Scientist: The target is an acyl carrier protein from Eubacteriales: MGWKYFRMVNLFERSNENKLWIKNKVKEKRKEEIIMTERMKEIVAEALNVEIETLKEDTSFKEDLGADSLDLFELVMAFEEEFGVEILSEDLEKITTIKDAAAYMEAHKE

The starting binder is an antibody Fv, numbered sequentially along each chain: VH: QVQLVQSGAEVKKPGASVKVSCKAFGYTFTDHYMHWVRQAPGQGLEWVGWINPELGVTRYAQKFQGRVTMTRDTSISTAYMELSRLRSDDTAVYYCARGLRGGINALDSWGQGTMVTVSS VL: DIQMTQSPSSVSASVGDRVTIACQASQYILNDVNWYQQRPGKAPQLLIYKTSNLHSGVPSRFSGSGSGTDFTLTINSLQPEDFATYYCQQYFIGPLTFGGGTKLEIK

Backbone model:
Amino acid sequence: MGWKYFRMVNLFERSNENKLWIKNKVKEKRKEEIIMTERMKEIVAEALNVEIETLKEDTSFKEDLGADSLDLFELVMAFEEEFGVEILSEDLEKITTIKDAAAYMEAHKE
Amino acid sequence: QVQLVQSGAEVKKPGASVKVSCKAFGYTFTDHYMHWVRQAPGQGLEWVGWINPELGVTRYAQKFQGRVTMTRDTSISTAYMELSRLRSDDTAVYYCARGLRGGINALDSWGQGTMVTVSS
Amino acid sequence: DIQMTQSPSSVSASVGDRVTIACQASQYILNDVNWYQQRPGKAPQLLIYKTSNLHSGVPSRFSGSGSGTDFTLTINSLQPEDFATYYCQQYFIGPLTFGGGTKLEIK
Repeated sequence: MGWKYFRMVNLFERSNENKLWIKNKVKEKRKEEIIMTERMKEIVAEALNVEIETLKEDTSFKEDLGADSLDLFELVMAFEEEFGVEILSEDLEKITTIKDAAAYMEAHKE
Repeated sequence: QVQLVQSGAEVKKPGASVKVSCKAFGYTFTDHYMHWVRQAPGQGLEWVGWINPELGVTRYAQKFQGRVTMTRDTSISTAYMELSRLRSDDTAVYYCARGLRGGINALDSWGQGTMVTVSS
Repeated sequence: DIQMTQSPSSVSASVGDRVTIACQASQYILNDVNWYQQRPGKAPQLLIYKTSNLHSGVPSRFSGSGSGTDFTLTINSLQPEDFATYYCQQYFIGPLTFGGGTKLEIK
């Protein structure tokens, strides 16, 4: 119990430079996710033949755009090829929106 | 109570077009896909296509692509299916049917059907 | 297109019997199957969605099972009102396709 308190205090004392570094990394990661999201909208608009202006981050592939299982497979393959990230089959159920896909790709980058 | 009410029976000649309407009651029209399914006399069910009433996005079975147009008027909660260049084998009862939400394309409420007869 | 093959095409059974109707997909469709009942002269009605979920108001004597390519509809303790044609339907890959139907006749 006491050593965890000391460790926390030490982190605070060293943390000013670390806080700036962490803040910059979070900002950089968010910017990359935004760019990825816009590129994903282009892919979705082309694949499903919808106007890109109707797409939002929370647009659902199945519920809003009527994607069937083949459409989803093709979207997933297009995302994997574009961004160089493999989407595991057990994770497919978690990816229902453009935002979900972007977050998955960002989290599993290299 | 969910109810789908279709326009009346039609008799058409080959080469003509038909437009069937489907008025929805008892639910938010734009929250559910509208499907169209046909059944030739004594035959099974054949899917024609769907429309997302909110967005106007459509999907048609390939055999009808180029001959079918699905539209809607959200102000009167009505969906439409138009089939052109009619032939005798288009003779069928045409149903509208509401889809379940959640990506499950189950048809949970059906209209009464519209008989379209194509004869010389 | 995914073909759905129903068997038998017709069946005769007595009230109280257990009846099983089979539906086979031409390829793997996960569990993306729905079942409909159509009484003579009426529109179809949804019985079961996503293989095994009973639609609201459907009697519990109806059940569905299967996965992959082989699916079944079972009616336990057949009733006179169950005289109808039954259709399976897949929604895994468009176009949506229906089985050819199974006509159930009550002896």

How does it sit?

Colleague: All structures and binding outcomes here are computed, not measured. The Fv covers an acidic patch of helix and loop. Heavy-chain Y33 and W50 lie against target G66, while heavy-chain Y33 and N52 hydrogen-bond to the target backbone. Heavy-chain L55 and V57 rest on target D64 and V50 respectively, and heavy-chain R59 forms a salt bridge with target D71. Light-chain F92, I93 and G94 meet target S69, L70 and D68, in that order.

Scientist: I need a binder at least as good as this baseline. Does light-chain F92L clear that bar?

Colleague: No, it is predicted to fall far short. In CDR-L3, F92 presses against target S69 and hydrogen-bonds to it through its own backbone. The leucine variant has no reliable pose, so I can only infer that the broad ring helps seat this loop.

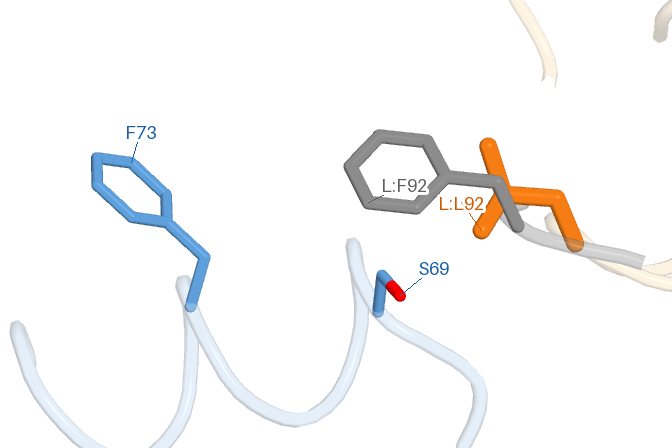
Light-chain F92L beside target S69 and F73, with the old side chain gray, the new one orange and target residues blue. Only one of the repeated predictions is pictured each time, with dashes for its possible hydrogen bonds; the description keeps to bonds found in a majority of the models.

Scientist: True or false: with heavy-chain G102K, the binder no longer binds as well as the baseline.

Colleague: False; it is predicted to bind better. The CDR-H3 glycine only grazes target E63, whereas lysine lies against it. A long, positive side chain probably suits this acidic spot. G102K joins the baseline.

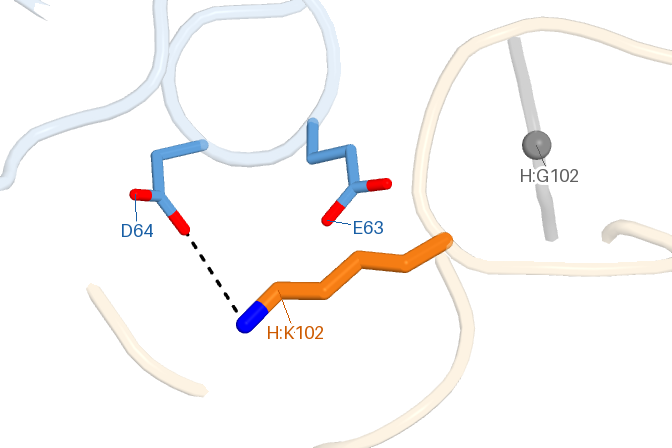
Heavy-chain G102K with target E63 and D64.

Scientist: Is binding preserved, improved or reduced following heavy-chain Y33L?

Colleague: Reduced, in the prediction. In the baseline, this CDR-H1 tyrosine covers target E63 and G66 and hydrogen-bonds to the backbone of E63, D64 and G66. Leucine merely brushes E63 and D64, apparently lacking the ring's reach. A new contact between heavy-chain V57 and target L65 does not compensate.

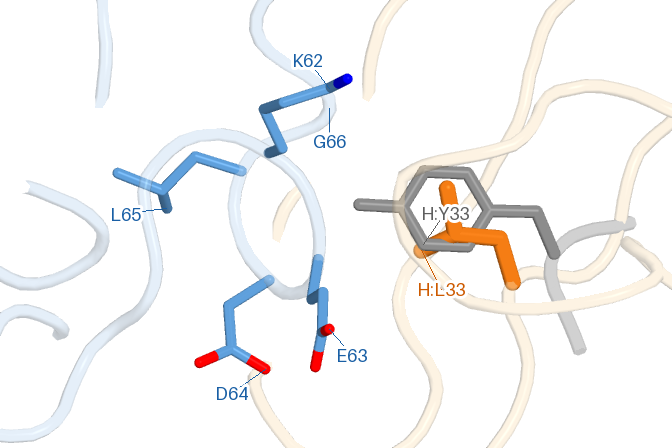
Heavy-chain Y33L with target residues K62 through G66.

Scientist: Does heavy-chain E54Y at least match the baseline?

Colleague: No, its predicted binding is far weaker. E54 in CDR-H2 sits near target D64, so removing one of two negative charges might seem helpful. But the tyrosine variant cannot be placed with confidence. Its bulk may be the trouble, though the contacts don't explain the loss.

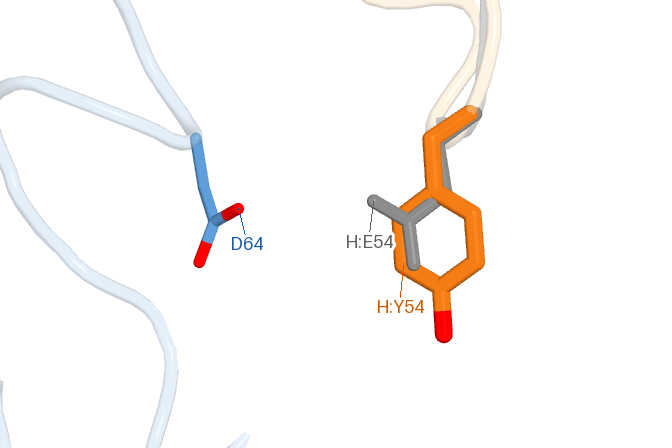
Heavy-chain E54Y with target D64.

Scientist: True or false: heavy-chain G103H leaves the binder weaker than the baseline.

Colleague: True, and the predicted drop is large. This CDR-H3 glycine lightly touches target K62 and E63, and with histidine no dependable pose emerges. There may be no room for a ring, or the loop may need glycine's backbone freedom.

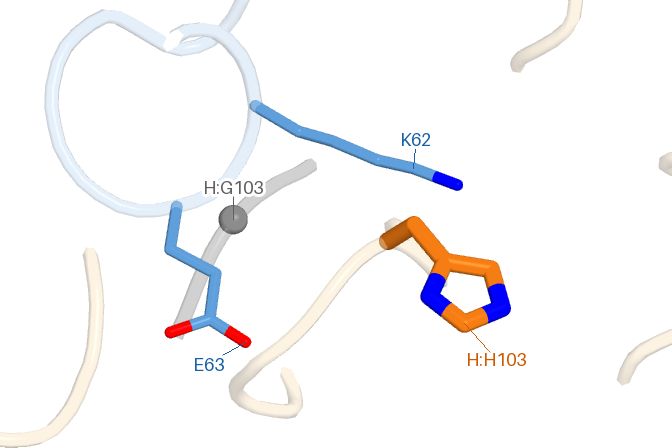
Heavy-chain G103H with target K62 and E63.

Scientist: Does light-chain G94R preserve, improve or reduce binding?

Colleague: Predicted binding is roughly preserved. Arginine keeps this CDR-L3 position's backbone hydrogen bond to target D68, and adds salt bridges to target D68 and D71 and a hydrogen bond to the G66 backbone. Meanwhile, heavy-chain R59 loses its bridge to D71 and bonds to the backbone of target L48. One arginine seems to displace the other, which may cancel the gain. The baseline keeps glycine.

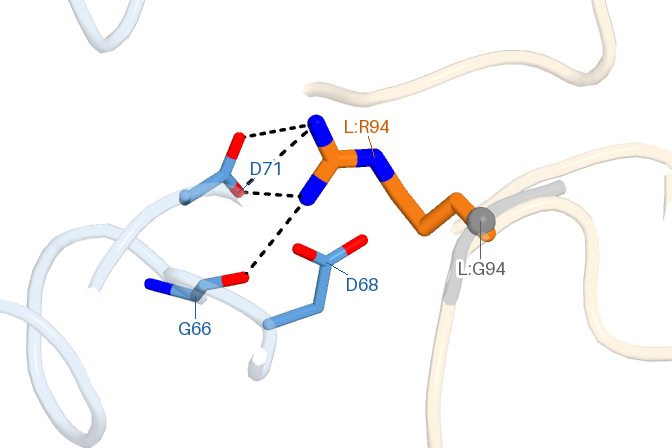
Light-chain G94R with target G66, D68 and D71.

Scientist: Does heavy-chain K102I clear the bar set by the baseline?

Colleague: No, it is computed to fall far below it. Lysine rests against target E63, while the isoleucine variant has no trustworthy pose. A branched, uncharged side chain probably fits this acidic surface poorly.

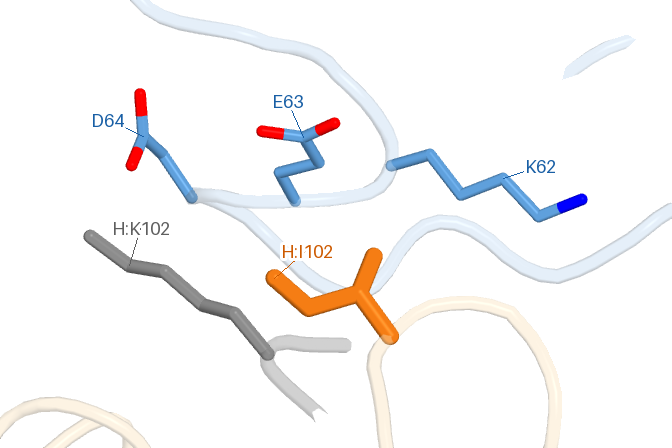
Heavy-chain K102I with target K62, E63 and D64.

Scientist: True or false: with heavy-chain G103Y, binding falls below the baseline.

Colleague: True, it is predicted to bind much less well. Glycine's glancing contact with target K62 and E63 gives way to an uncertain placement of the whole binder. As with histidine, I suspect the loop cannot accommodate a ring here.

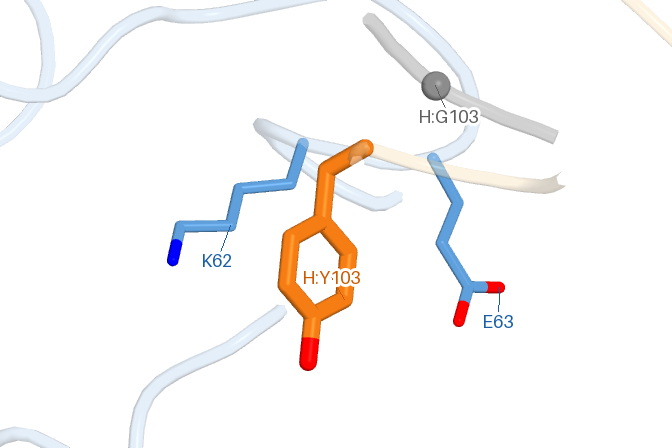
Heavy-chain G103Y with target K62 and E63.

Scientist: Is binding preserved, improved or reduced with heavy-chain Y33K?

Colleague: Greatly reduced, by prediction. Tyrosine lies over target E63 and G66 and bonds to the backbone there, but lysine yields no convincing pose. Even beside acidic residues, positive charge seems a poor substitute for that ring.

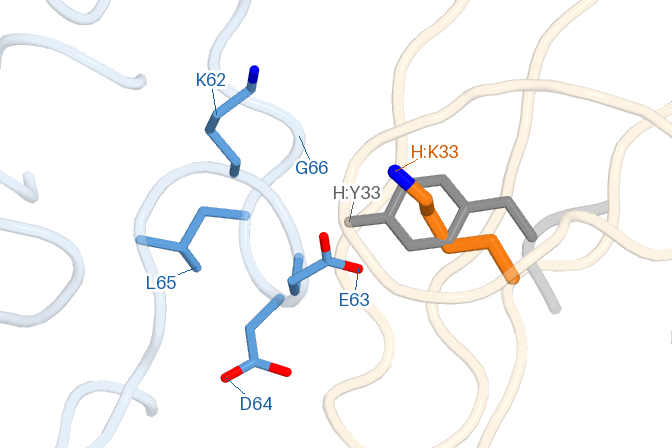
Heavy-chain Y33K with target residues K62 through G66.

Scientist: Is heavy-chain Y33N at least as good as the baseline?

Colleague: No, its modelled binding falls short. Asparagine just skims target E63, losing tyrosine's packing and hydrogen bonds, probably because it is too short. Heavy-chain V57 and R59 pick up contacts with target L65 without making up the difference.

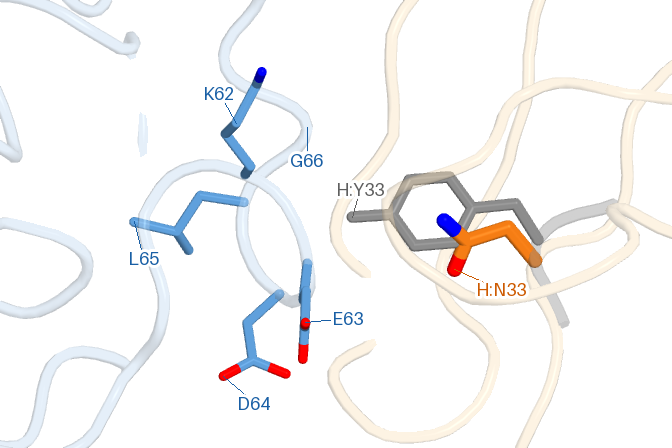
Heavy-chain Y33N with target residues K62 through G66.

Scientist: True or false: heavy-chain Y33F binds less well than the baseline.

Colleague: False; predicted binding improves. Phenylalanine gives up the hydrogen bonds to the target backbone but still covers E63 and G66. In CDR-H3, heavy-chain G103 gains a backbone-to-backbone hydrogen bond with target E63, and heavy-chain I104 settles against target G66. Given the leucine, lysine and asparagine results, I infer that the ring is what matters, and that losing the hydroxyl lets CDR-H3 fit more closely. The baseline is now heavy-chain Y33F/G102K.

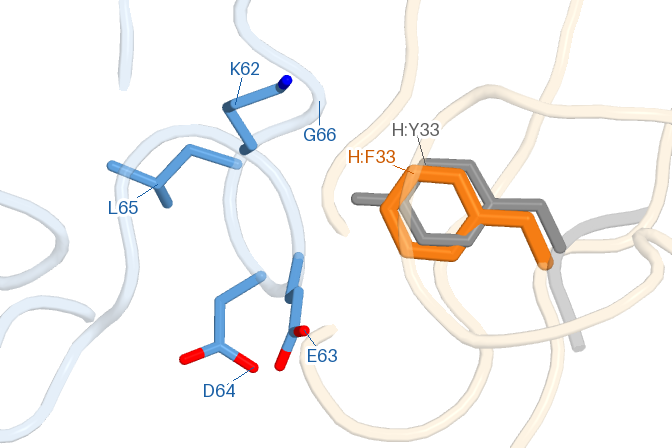
Heavy-chain Y33F with target residues K62 through G66.

Scientist: Following light-chain I93R, is binding preserved, improved or reduced?

Colleague: It is predicted to be sharply reduced. Both residues lean on target L70 from CDR-L3, so the contacts don't account for the drop. Placing a charge against that hydrophobic side chain may be costly.

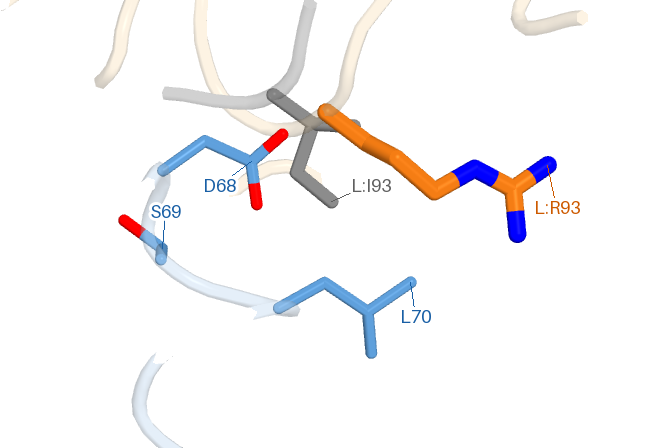
Light-chain I93R with target D68, S69 and L70.

Scientist: Does heavy-chain G103F measure up to the baseline?

Colleague: No, the prediction puts it far behind. Glycine's backbone bond to target E63 disappears, and phenylalanine finds no lasting contact. Heavy-chain K102 also loses a salt bridge it makes to target D64 in the baseline, and heavy-chain I104 leaves target G66. A ring here appears to dislodge its neighbours too.

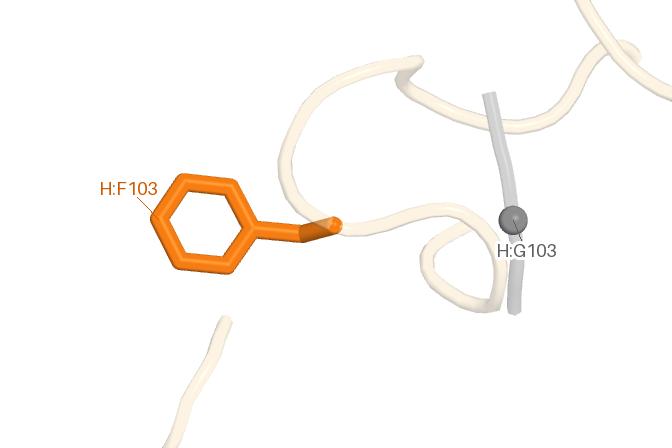
Heavy-chain G103F in close-up.

Scientist: True or false: with heavy-chain W50L, the binder no longer matches the baseline.

Colleague: True, its computed binding is far weaker. This CDR-H2 tryptophan spans target L65 and G66, while leucine holds no consistent contact. Heavy-chain V57 gains L65, but CDR-H3 loses its salt bridge to target D64, its backbone bond to E63 and its packing against G66. The large ring probably supports the surrounding interface.

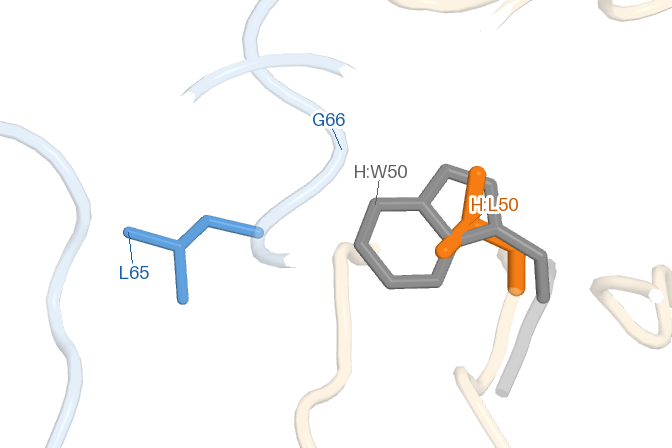
Heavy-chain W50L with target L65 and G66.

Scientist: Does heavy-chain V57S leave binding preserved, improved or reduced?

Colleague: Reduced, as modelled. In the baseline, this CDR-H2 valine only brushes target V50, T54, D64 and L65, and serine maintains no contact. Even loose hydrophobic cover seems useful over this partly nonpolar patch.

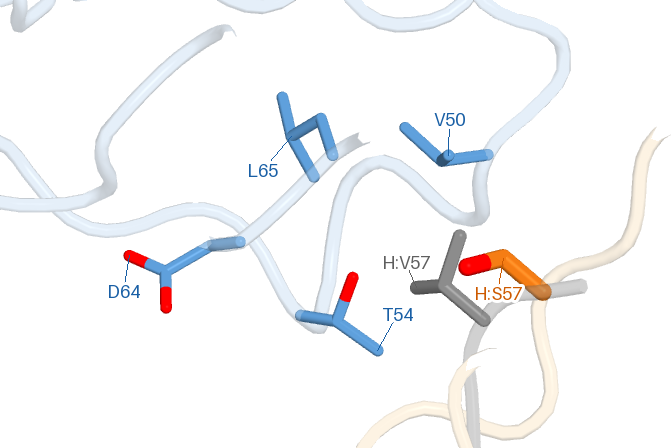
Heavy-chain V57S with target V50, T54, D64 and L65.

Scientist: I need at least the baseline's binding. Does heavy-chain L55V deliver it?

Colleague: No, it is predicted to miss by a wide margin. Leucine reaches from CDR-H2 to target T54 and D64, whereas valine scarcely meets D64. The backbone bond between heavy-chain G103 and target E63 also goes. Length appears to matter here, beyond being hydrophobic.

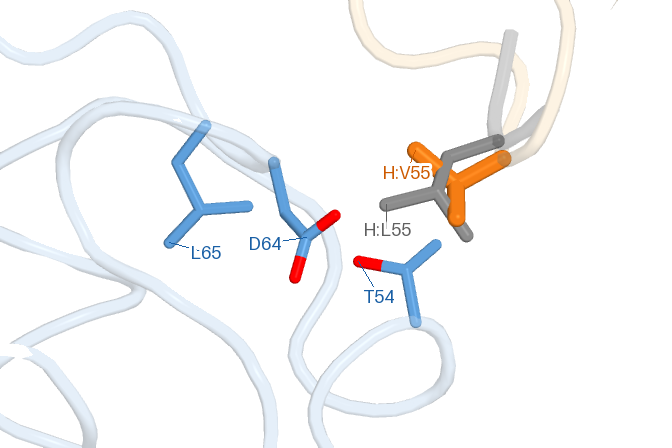
Heavy-chain L55V with target T54, D64 and L65.

Scientist: True or false: light-chain F92L, made on the present baseline, weakens binding.

Colleague: True, it is predicted to bind less well, though the drop is smaller than before. Leucine keeps the packing and the backbone-to-backbone bond with target S69, but loses the other hydrogen bond from its backbone to that serine. The ring may help align the loop.

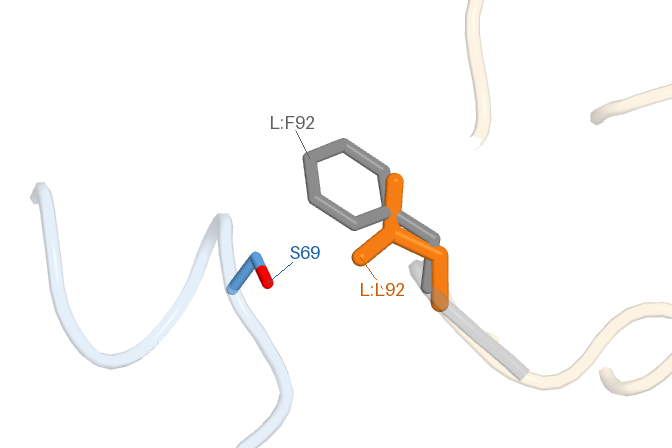
Light-chain F92L with target S69.

Scientist: Which design is best overall?

Colleague: Heavy-chain Y33F/G102K, which has a confidently modelled interface and is predicted to bind far better than the start: VH: QVQLVQSGAEVKKPGASVKVSCKAFGYTFTDHFMHWVRQAPGQGLEWVGWINPELGVTRYAQKFQGRVTMTRDTSISTAYMELSRLRSDDTAVYYCARGLRKGINALDSWGQGTMVTVSS VL: DIQMTQSPSSVSASVGDRVTIACQASQYILNDVNWYQQRPGKAPQLLIYKTSNLHSGVPSRFSGSGSGTDFTLTINSLQPEDFATYYCQQYFIGPLTFGGGTKLEIK

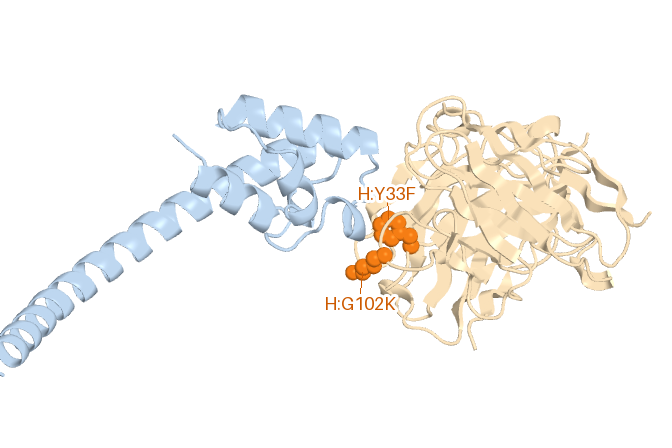
The final complex, with the target pale blue, the binder pale orange and heavy-chain F33 and K102 as orange spheres.

Scientist: What does this target want from a binder?

Colleague: The predictions favor close packing along target E63 through G66. On the heavy chain, that means phenylalanine at 33, tryptophan at 50, leucine's reach at 55 and a nonpolar valine at 57. They favor lysine at 102, against target E63 and D64, and glycine at 103, bonding to the E63 backbone. Heavy-chain N52 and R59 supply polar contacts, though no variant tests them. On the light chain, they favor an aromatic ring at 92 against target S69 and a hydrophobic residue at 93 against target L70.

They argue against rings at heavy-chain 103, tyrosine at 54, isoleucine at 102, and trading the packing residues for smaller, nonaromatic ones. Although the site is acidic, the predicted value of positive charge depends on position: it helps at heavy-chain 102, changes little at light-chain 94, and is best avoided at heavy-chain 33 and light-chain 93.